Engineer: The target is a thioesterase from Deferribacter: MKVTVEVEVRYGDLDTYGHVNNVMFFRYFEVARTKAFKKDFLELMKDGVFILVVKAECEYKKPINFIDKVYVTMEVIDIGNTSFTISYTLHDNNGTIFAIGKTVMVTYDNKTNKPIKIPEKFLKIIKG

The starting design is a 93-residue minibinder: HDDDPFDAGRTTLELDAGGGLRVIVEIPLPDGEEVVVLVTVREYDADGNLLAEYEHRDRVRRDGKDPKVTLEVEIPNPSSNTWFDVDVVRLAH

The predicted pose of the binder on its target:
């Protein structure tokens, strides 16, 4: 599965130098996940299943400025029994790469707070 | 000295088995240079109220190899719906 979404750079995201604060790069990953998976996450929640980020990594390449167009390209690069890994590229869709990231995510049963197998319906979506 | 906020390094956030948050910051430095790294972790509840703030300050000097700062910040087992804001700042030496 590979998806590209645009994310909005907001004035409040900037530091005093006019660059996007590095912590916001992780939030841009989250925004992209939400845009791509919102309906699927809601279906999981109805069944009492949560997705938790257990590891996040960001390699910073170039600063993002307020006027930049920012896109996130996400790809599911690894699928385990209870976990999956998403790769992210922050870019301007014009040859500039701002950052590369990864998140390791785990599906949990909300009542037990324990990892569970990725539900089959969701597994088909992240494989596709 | 220069307080440039752009960090061309790598930041890794990892939840450990005890529920703590481990912050790993990889910083490229010129040989012989020194920087102070301030890591601030803020924990919020679902309503946006600040629950806790943690600071870790470390001095990093490159001595032959690219220095790697490993910072571990343990956050108490939060209630559901808490979230974290992590800020990493390089300070002039």
């Amino acid at each position: 599965m590979k998806v590209t979404v645009e994310v909005e750079v907001r004035y409040g995201d900037l530091d005093t130098y006019g660059h996007v604060n590095n912590v916001m790069f992780f939030r841009y990953f989250e925004v992209a996940r939400t845009k791509a998976f919102k309906k699927d996450f809601l279906e999981l929640m109805k069944d009492g299943v949560f997705i938790l980020v257990v590891k996040a990594e960001c390699e910073y390449k170039k600063p993002i400025n307020f006027i930049d167009k920012v896109y996130v390209t996400m790809e599911v690069i690894d699928i385990g029994n209870t976990s999956f890994t998403i790769s992210y590229t922050l870019h301007d869709n014009n040859g500039t790469i701002f950052a590369i990231g990864k998140t390791v995510m785990v599906t949990y049963d909300n009542k037990t707070n324990k990892p569970i197998k990725i539900p089959e319906k969701f597994l088909k979506i992240i494989k596709g | 000295h220069d307080d440039d906020p752009f960090d061309a390094g790598r930041t890794t956030l990892e939840l450990d088995a005890g529920g703590g948050l481990r912050v790993i910051v990889e910083i490229p430095l010129p040989d012989g240079e020194e920087v102070v790294v301030l890591v601030t972790v803020r924990e919020y509840d679902a309503d946006g109220n600040l629950l806790a703030e943690y600071e870790h300050r470390d001095r990093v000097r490159r001595d032959g190899k690219d220095p790697k700062v490993t910072l571990e910040v343990e956050i108490p087992n939060p209630s559901s719906n808490t979230w974290f804001d992590v800020d990493v700042v390089r300070l002039a030496h």

Where do they meet?

Analyst: The binder's first strand pairs with the target strand spanning V54 to Y60, beside a target helix carrying N22, V23, F26 and R27. All structures and binding effects here are model predictions, and experiments might disagree.

Engineer: What do the binder mutations F6L and L13D do?

Analyst: They are predicted to weaken binding severely, leaving no reliable pose. F6 lies along target residues Y60 to P63, and L13 against target F26. Shrinking one and charging the other probably costs nonpolar contact.

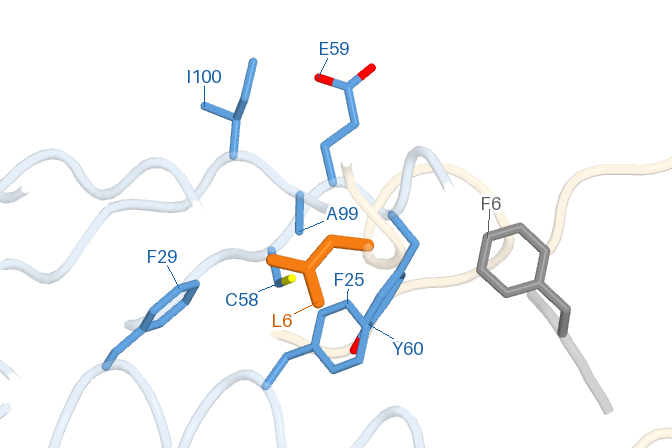
F6L overlaid on the earlier pose near target F25, E59 and Y60, with old side chains gray, new ones orange and target residues blue. Here and below, any dashes link polar atoms that lie close in one sampled model; the text goes by what most predictions agree on, which may be fewer bonds.

Engineer: And L13F with F84A?

Analyst: The candidate scores level with the incumbent, which stays. F13 keeps leucine's contact with target F26 and backbone hydrogen bond to target A56, so another hydrophobe seems acceptable. Neither residue at 84 steadily engages the target.

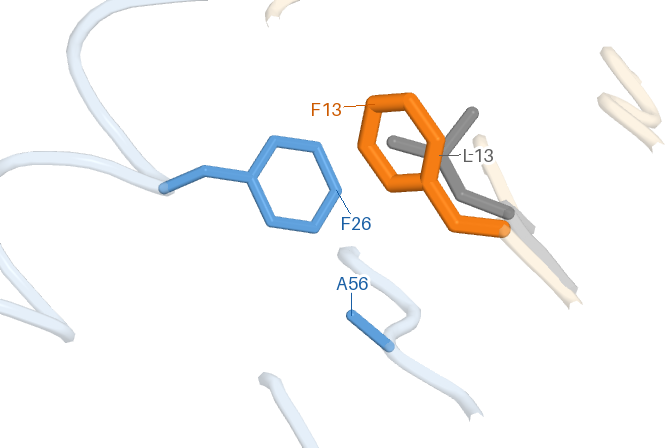
L13F beside target F26 and A56.

Engineer: What about P5V and D85K?

Analyst: The modelled interaction gets weaker, and the pose is uncertain. P5 grazes target N22, and D85 grazes target V23 and R27. Lysine might repel that arginine, or losing proline might loosen the binder's loop.

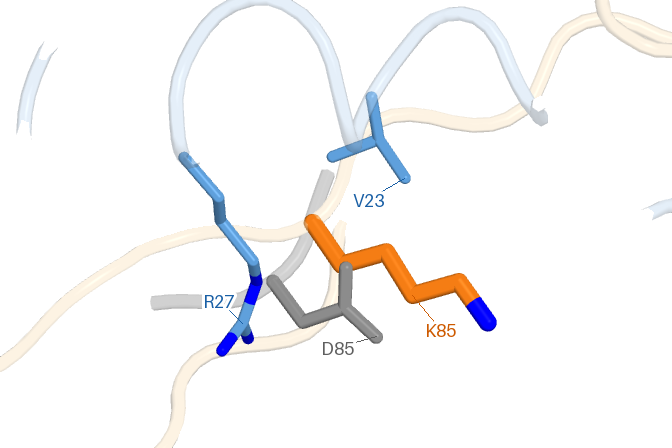
D85K overlaid on the earlier pose near target V23 and R27.

Engineer: How do A8H and T11I fare?

Analyst: They are predicted to improve binding, making a new incumbent. Isoleucine keeps threonine's contact with target F26 and backbone bond to C58, and also reaches N22 and Y60, plausibly suiting these aromatic surroundings. H8 gains a backbone bond to target Y60, so either mutation could contribute.

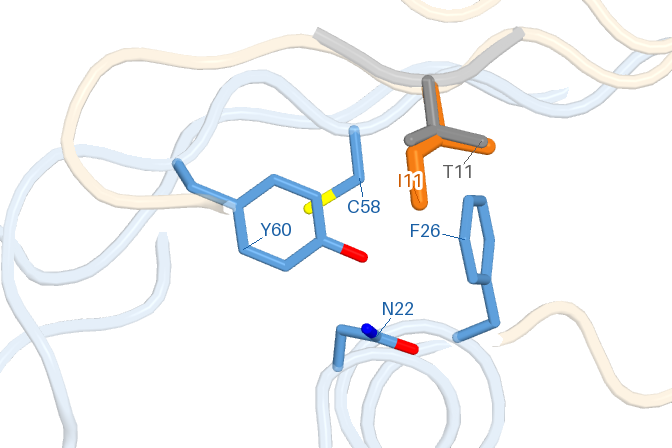
T11I among target N22, F26, C58 and Y60.

Engineer: What happens with L13N and V88A?

Analyst: This candidate scores far below the incumbent, without a dependable pose. V88 only brushes target N22, whereas L13 belongs to the paired strand, making the polar asparagine the likelier cause.

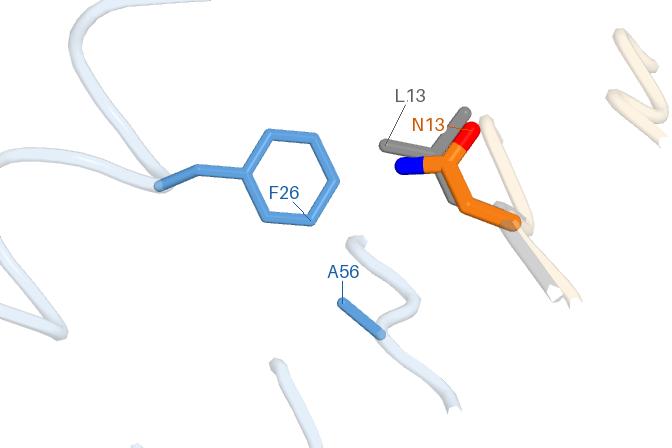
L13N near target F26 and A56.

Engineer: And D4E with D85K?

Analyst: The pair underperforms in silico. In the incumbent, D85 forms a salt bridge with target R27; lysine loses it while still touching V23, which suggests an acid fits better. E4 trades faint contact with target H19 and P63 for Y17.

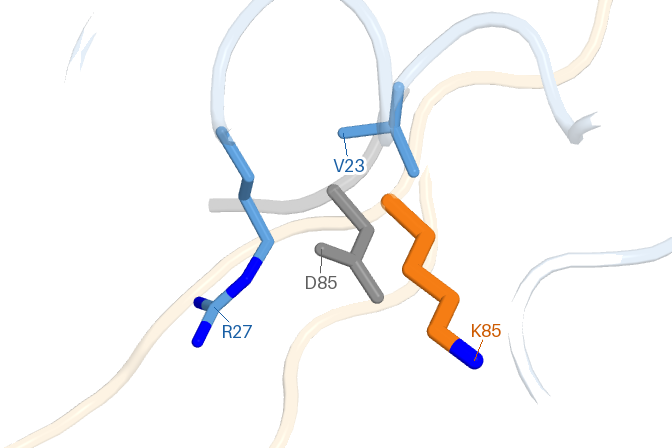
D85K beside target V23 and R27.

Engineer: What follows from I11T and D66P?

Analyst: Predicted binding weakens. Threonine retains target F26 and Y60 but loses N22, and the bond from binder H8 to Y60 disappears. Position 66 makes no steady contact, so this supports isoleucine at 11, though proline could affect the fold.

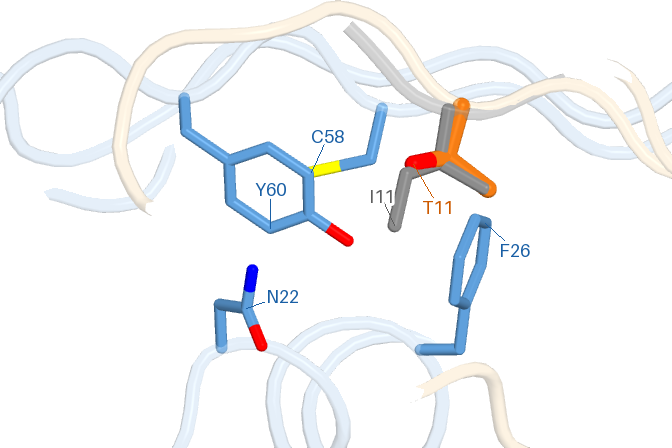
I11T among target N22, F26, C58 and Y60.

Engineer: How about R10F and F84H?

Analyst: They are predicted to impair binding. R10 forms salt bridges with target E57 and E59; phenylalanine lies against those acids without balancing their charge. Position 84 skims target V23 either way.

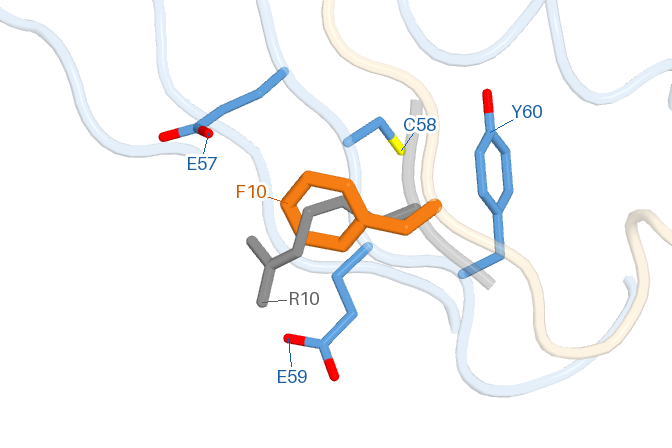
R10F beside target E57, C58 and E59.

Engineer: And R10Y with F84V?

Analyst: The candidate scores below the incumbent. Tyrosine hydrogen-bonds to target E59, apparently a poor substitute for arginine's charge pairing. V84 remains marginal, and binder E14 loses a salt bridge to target K55.

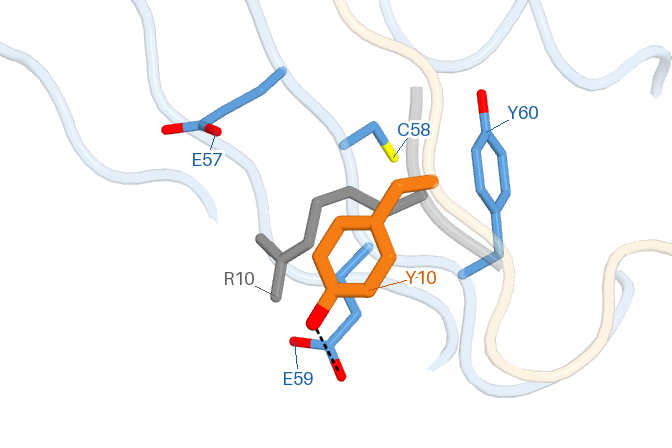
R10Y beside target E57 and E59.

Engineer: What do I11S and L15V bring?

Analyst: The modelled interaction gets much weaker, with no trustworthy pose. Small, polar serine probably cannot fill isoleucine's place against target F26 and Y60. However, L15 bonds to target V54 through its backbone, and valine's effect there cannot be separated.

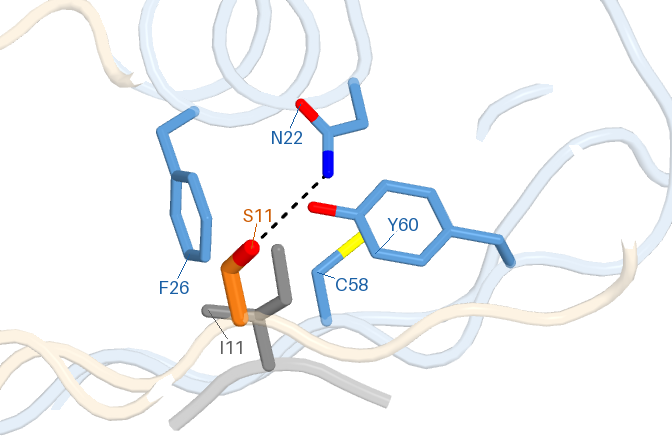
I11S near target N22, F26 and Y60.

Engineer: What about H8E and G9R?

Analyst: In silico, they underperform. E8 loses histidine's backbone bond to target Y60. R9 keeps glycine's bond and leans on Y60, while binder F6 loses contact with it, perhaps through crowding.

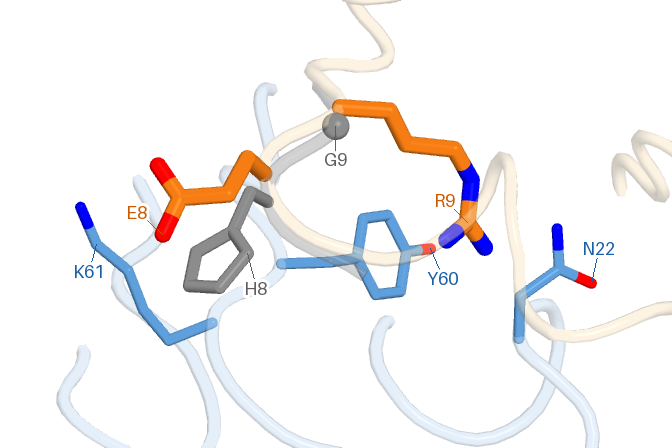
H8E and G9R near target N22, Y60 and K61.

Engineer: And L13P with L15V?

Analyst: Predicted binding falls sharply, and no convincing pose emerges. These leucines make backbone bonds to target A56 and V54. Proline lacks an amide hydrogen and distorts strands, so it probably disrupts the pairing.

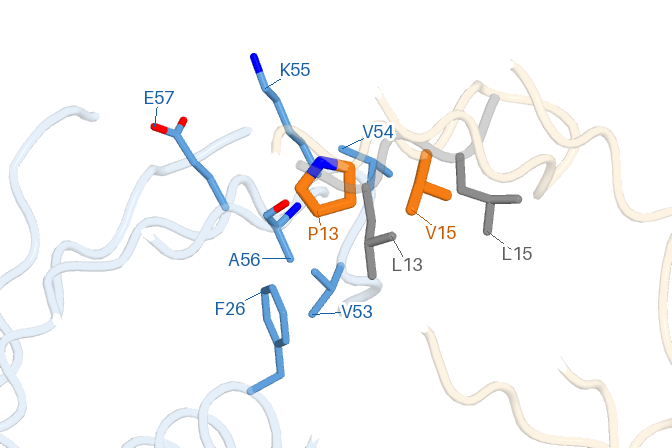
L13P and L15V overlaid on the earlier pose near target F26, V54 and A56.

Engineer: How do L15A and D87E compare?

Analyst: They score below the incumbent. A15 keeps the backbone bond to target V54 and rests against it, while position 87 shifts its slight contact from target N22 to N21. Binder E14 loses its bridge to target K55, but the cause is unclear.

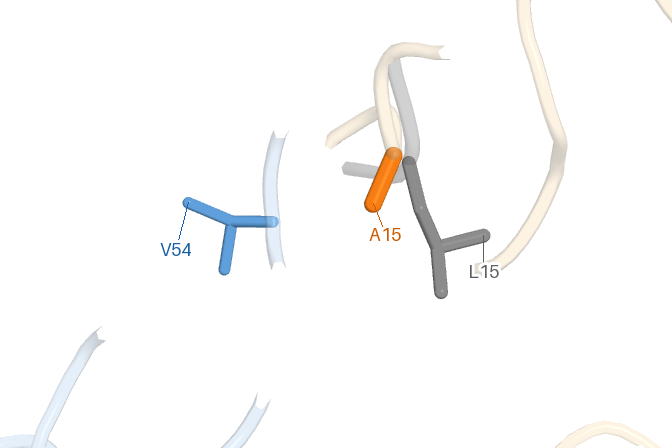
L15A beside target V54.

Engineer: What happens with W83R and D85E?

Analyst: They are predicted to strengthen binding and are carried forward. The contacts do not explain it: R83 replaces tryptophan's contact with target R27 by a nearby like charge, and E85 keeps target V23 but lacks aspartate's salt bridge to R27.

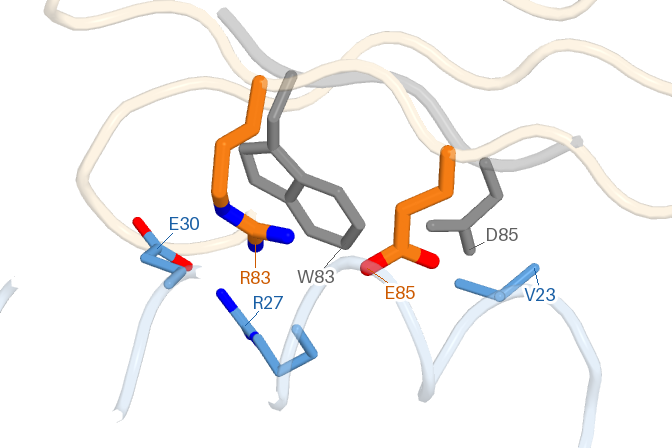
W83R and D85E near target V23, R27 and E30.

Engineer: And H8V with N81L?

Analyst: The modelled interaction gets much stronger, and this becomes the incumbent. V8 exchanges a backbone bond for contact with target N22 and Y60. Unlike asparagine, L81 engages the target, bonding to V53 through its backbone and nestling against V53, V54 and K55. Binder S80 gains target L52 as L15 loses it. Added nonpolar contact at both sites probably helps.

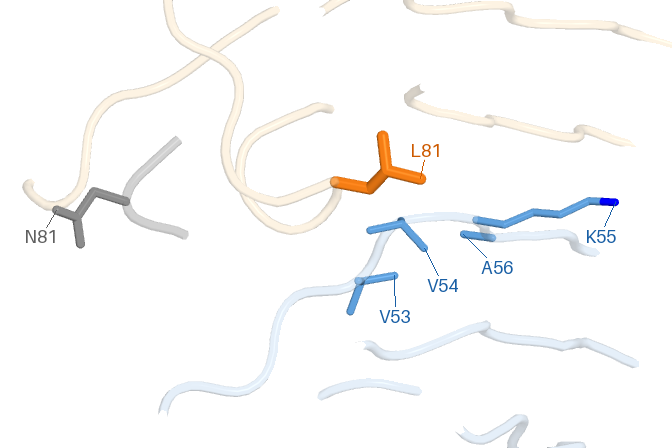
N81L near target V53, V54 and K55, with the old binder overlaid on the new pose.

Engineer: What do L81V and D87E do?

Analyst: They are predicted to impair binding greatly. V81 has no steady contact, and its neighbours S80 and T82 release target V53. E87 gains a hydrogen bond to target N21, so the loss more likely reflects valine's shorter reach.

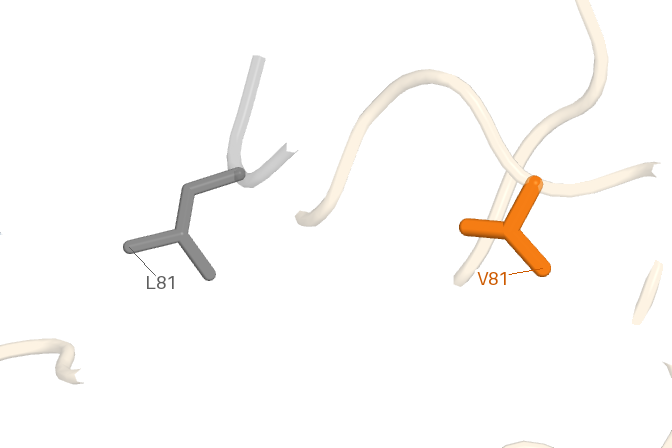
L81V with the old binder overlaid on the new pose, and no target residue close enough to draw.

Engineer: And D4E with L13F?

Analyst: The candidate underperforms in silico. F13 retains target F26 and A56, and E4 stays peripheral near target H19. Binder S80 and L81 lose their bonds to target V53, though why these mutations would cause that is unclear.

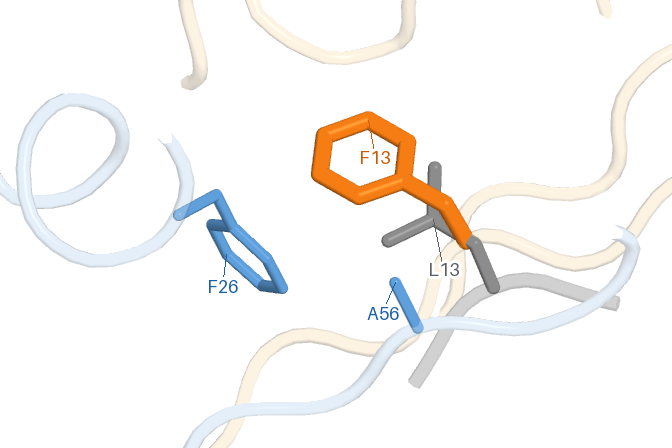
L13F near target F26 and A56.

Engineer: Which design is best overall?

Analyst: The one carrying A8V, T11I, N81L, W83R and D85E: HDDDPFDVGRITLELDAGGGLRVIVEIPLPDGEEVVVLVTVREYDADGNLLAEYEHRDRVRRDGKDPKVTLEVEIPNPSSLTRFEVDVVRLAH

It scores far above the start, with a confidently predicted interface in which E85 does form a salt bridge to target R27.

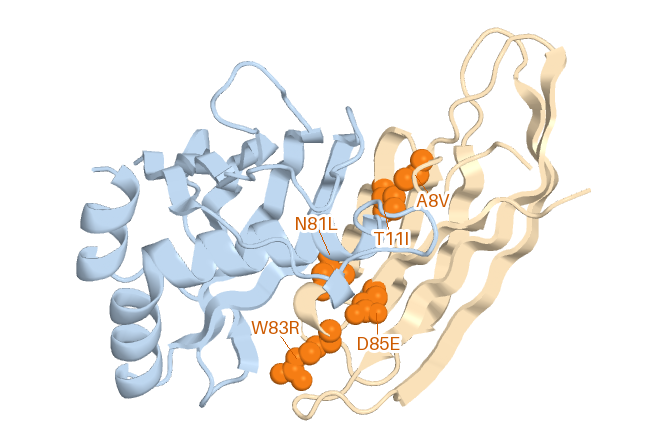
The final complex, target pale blue and binder pale orange, with side chains that differ from the start as orange spheres.

Engineer: What does this target want from a binder?

Analyst: The predictions favor an unbroken strand at binder positions 9 to 15, paired with target V54 to Y60. They favor hydrophobes toward target F26 and Y60: F6, V8, I11 and L13. Arginine at 10 complements target E57 and E59, an acid at 85 suits target R27, and leucine at 81 reaches target V53 to K55.

They disfavor polar residues at 11 and 13, proline within the strand, aromatics at 10, lysine at 85 and valine at 81. Because the mutations come in pairs, each preference remains an inference.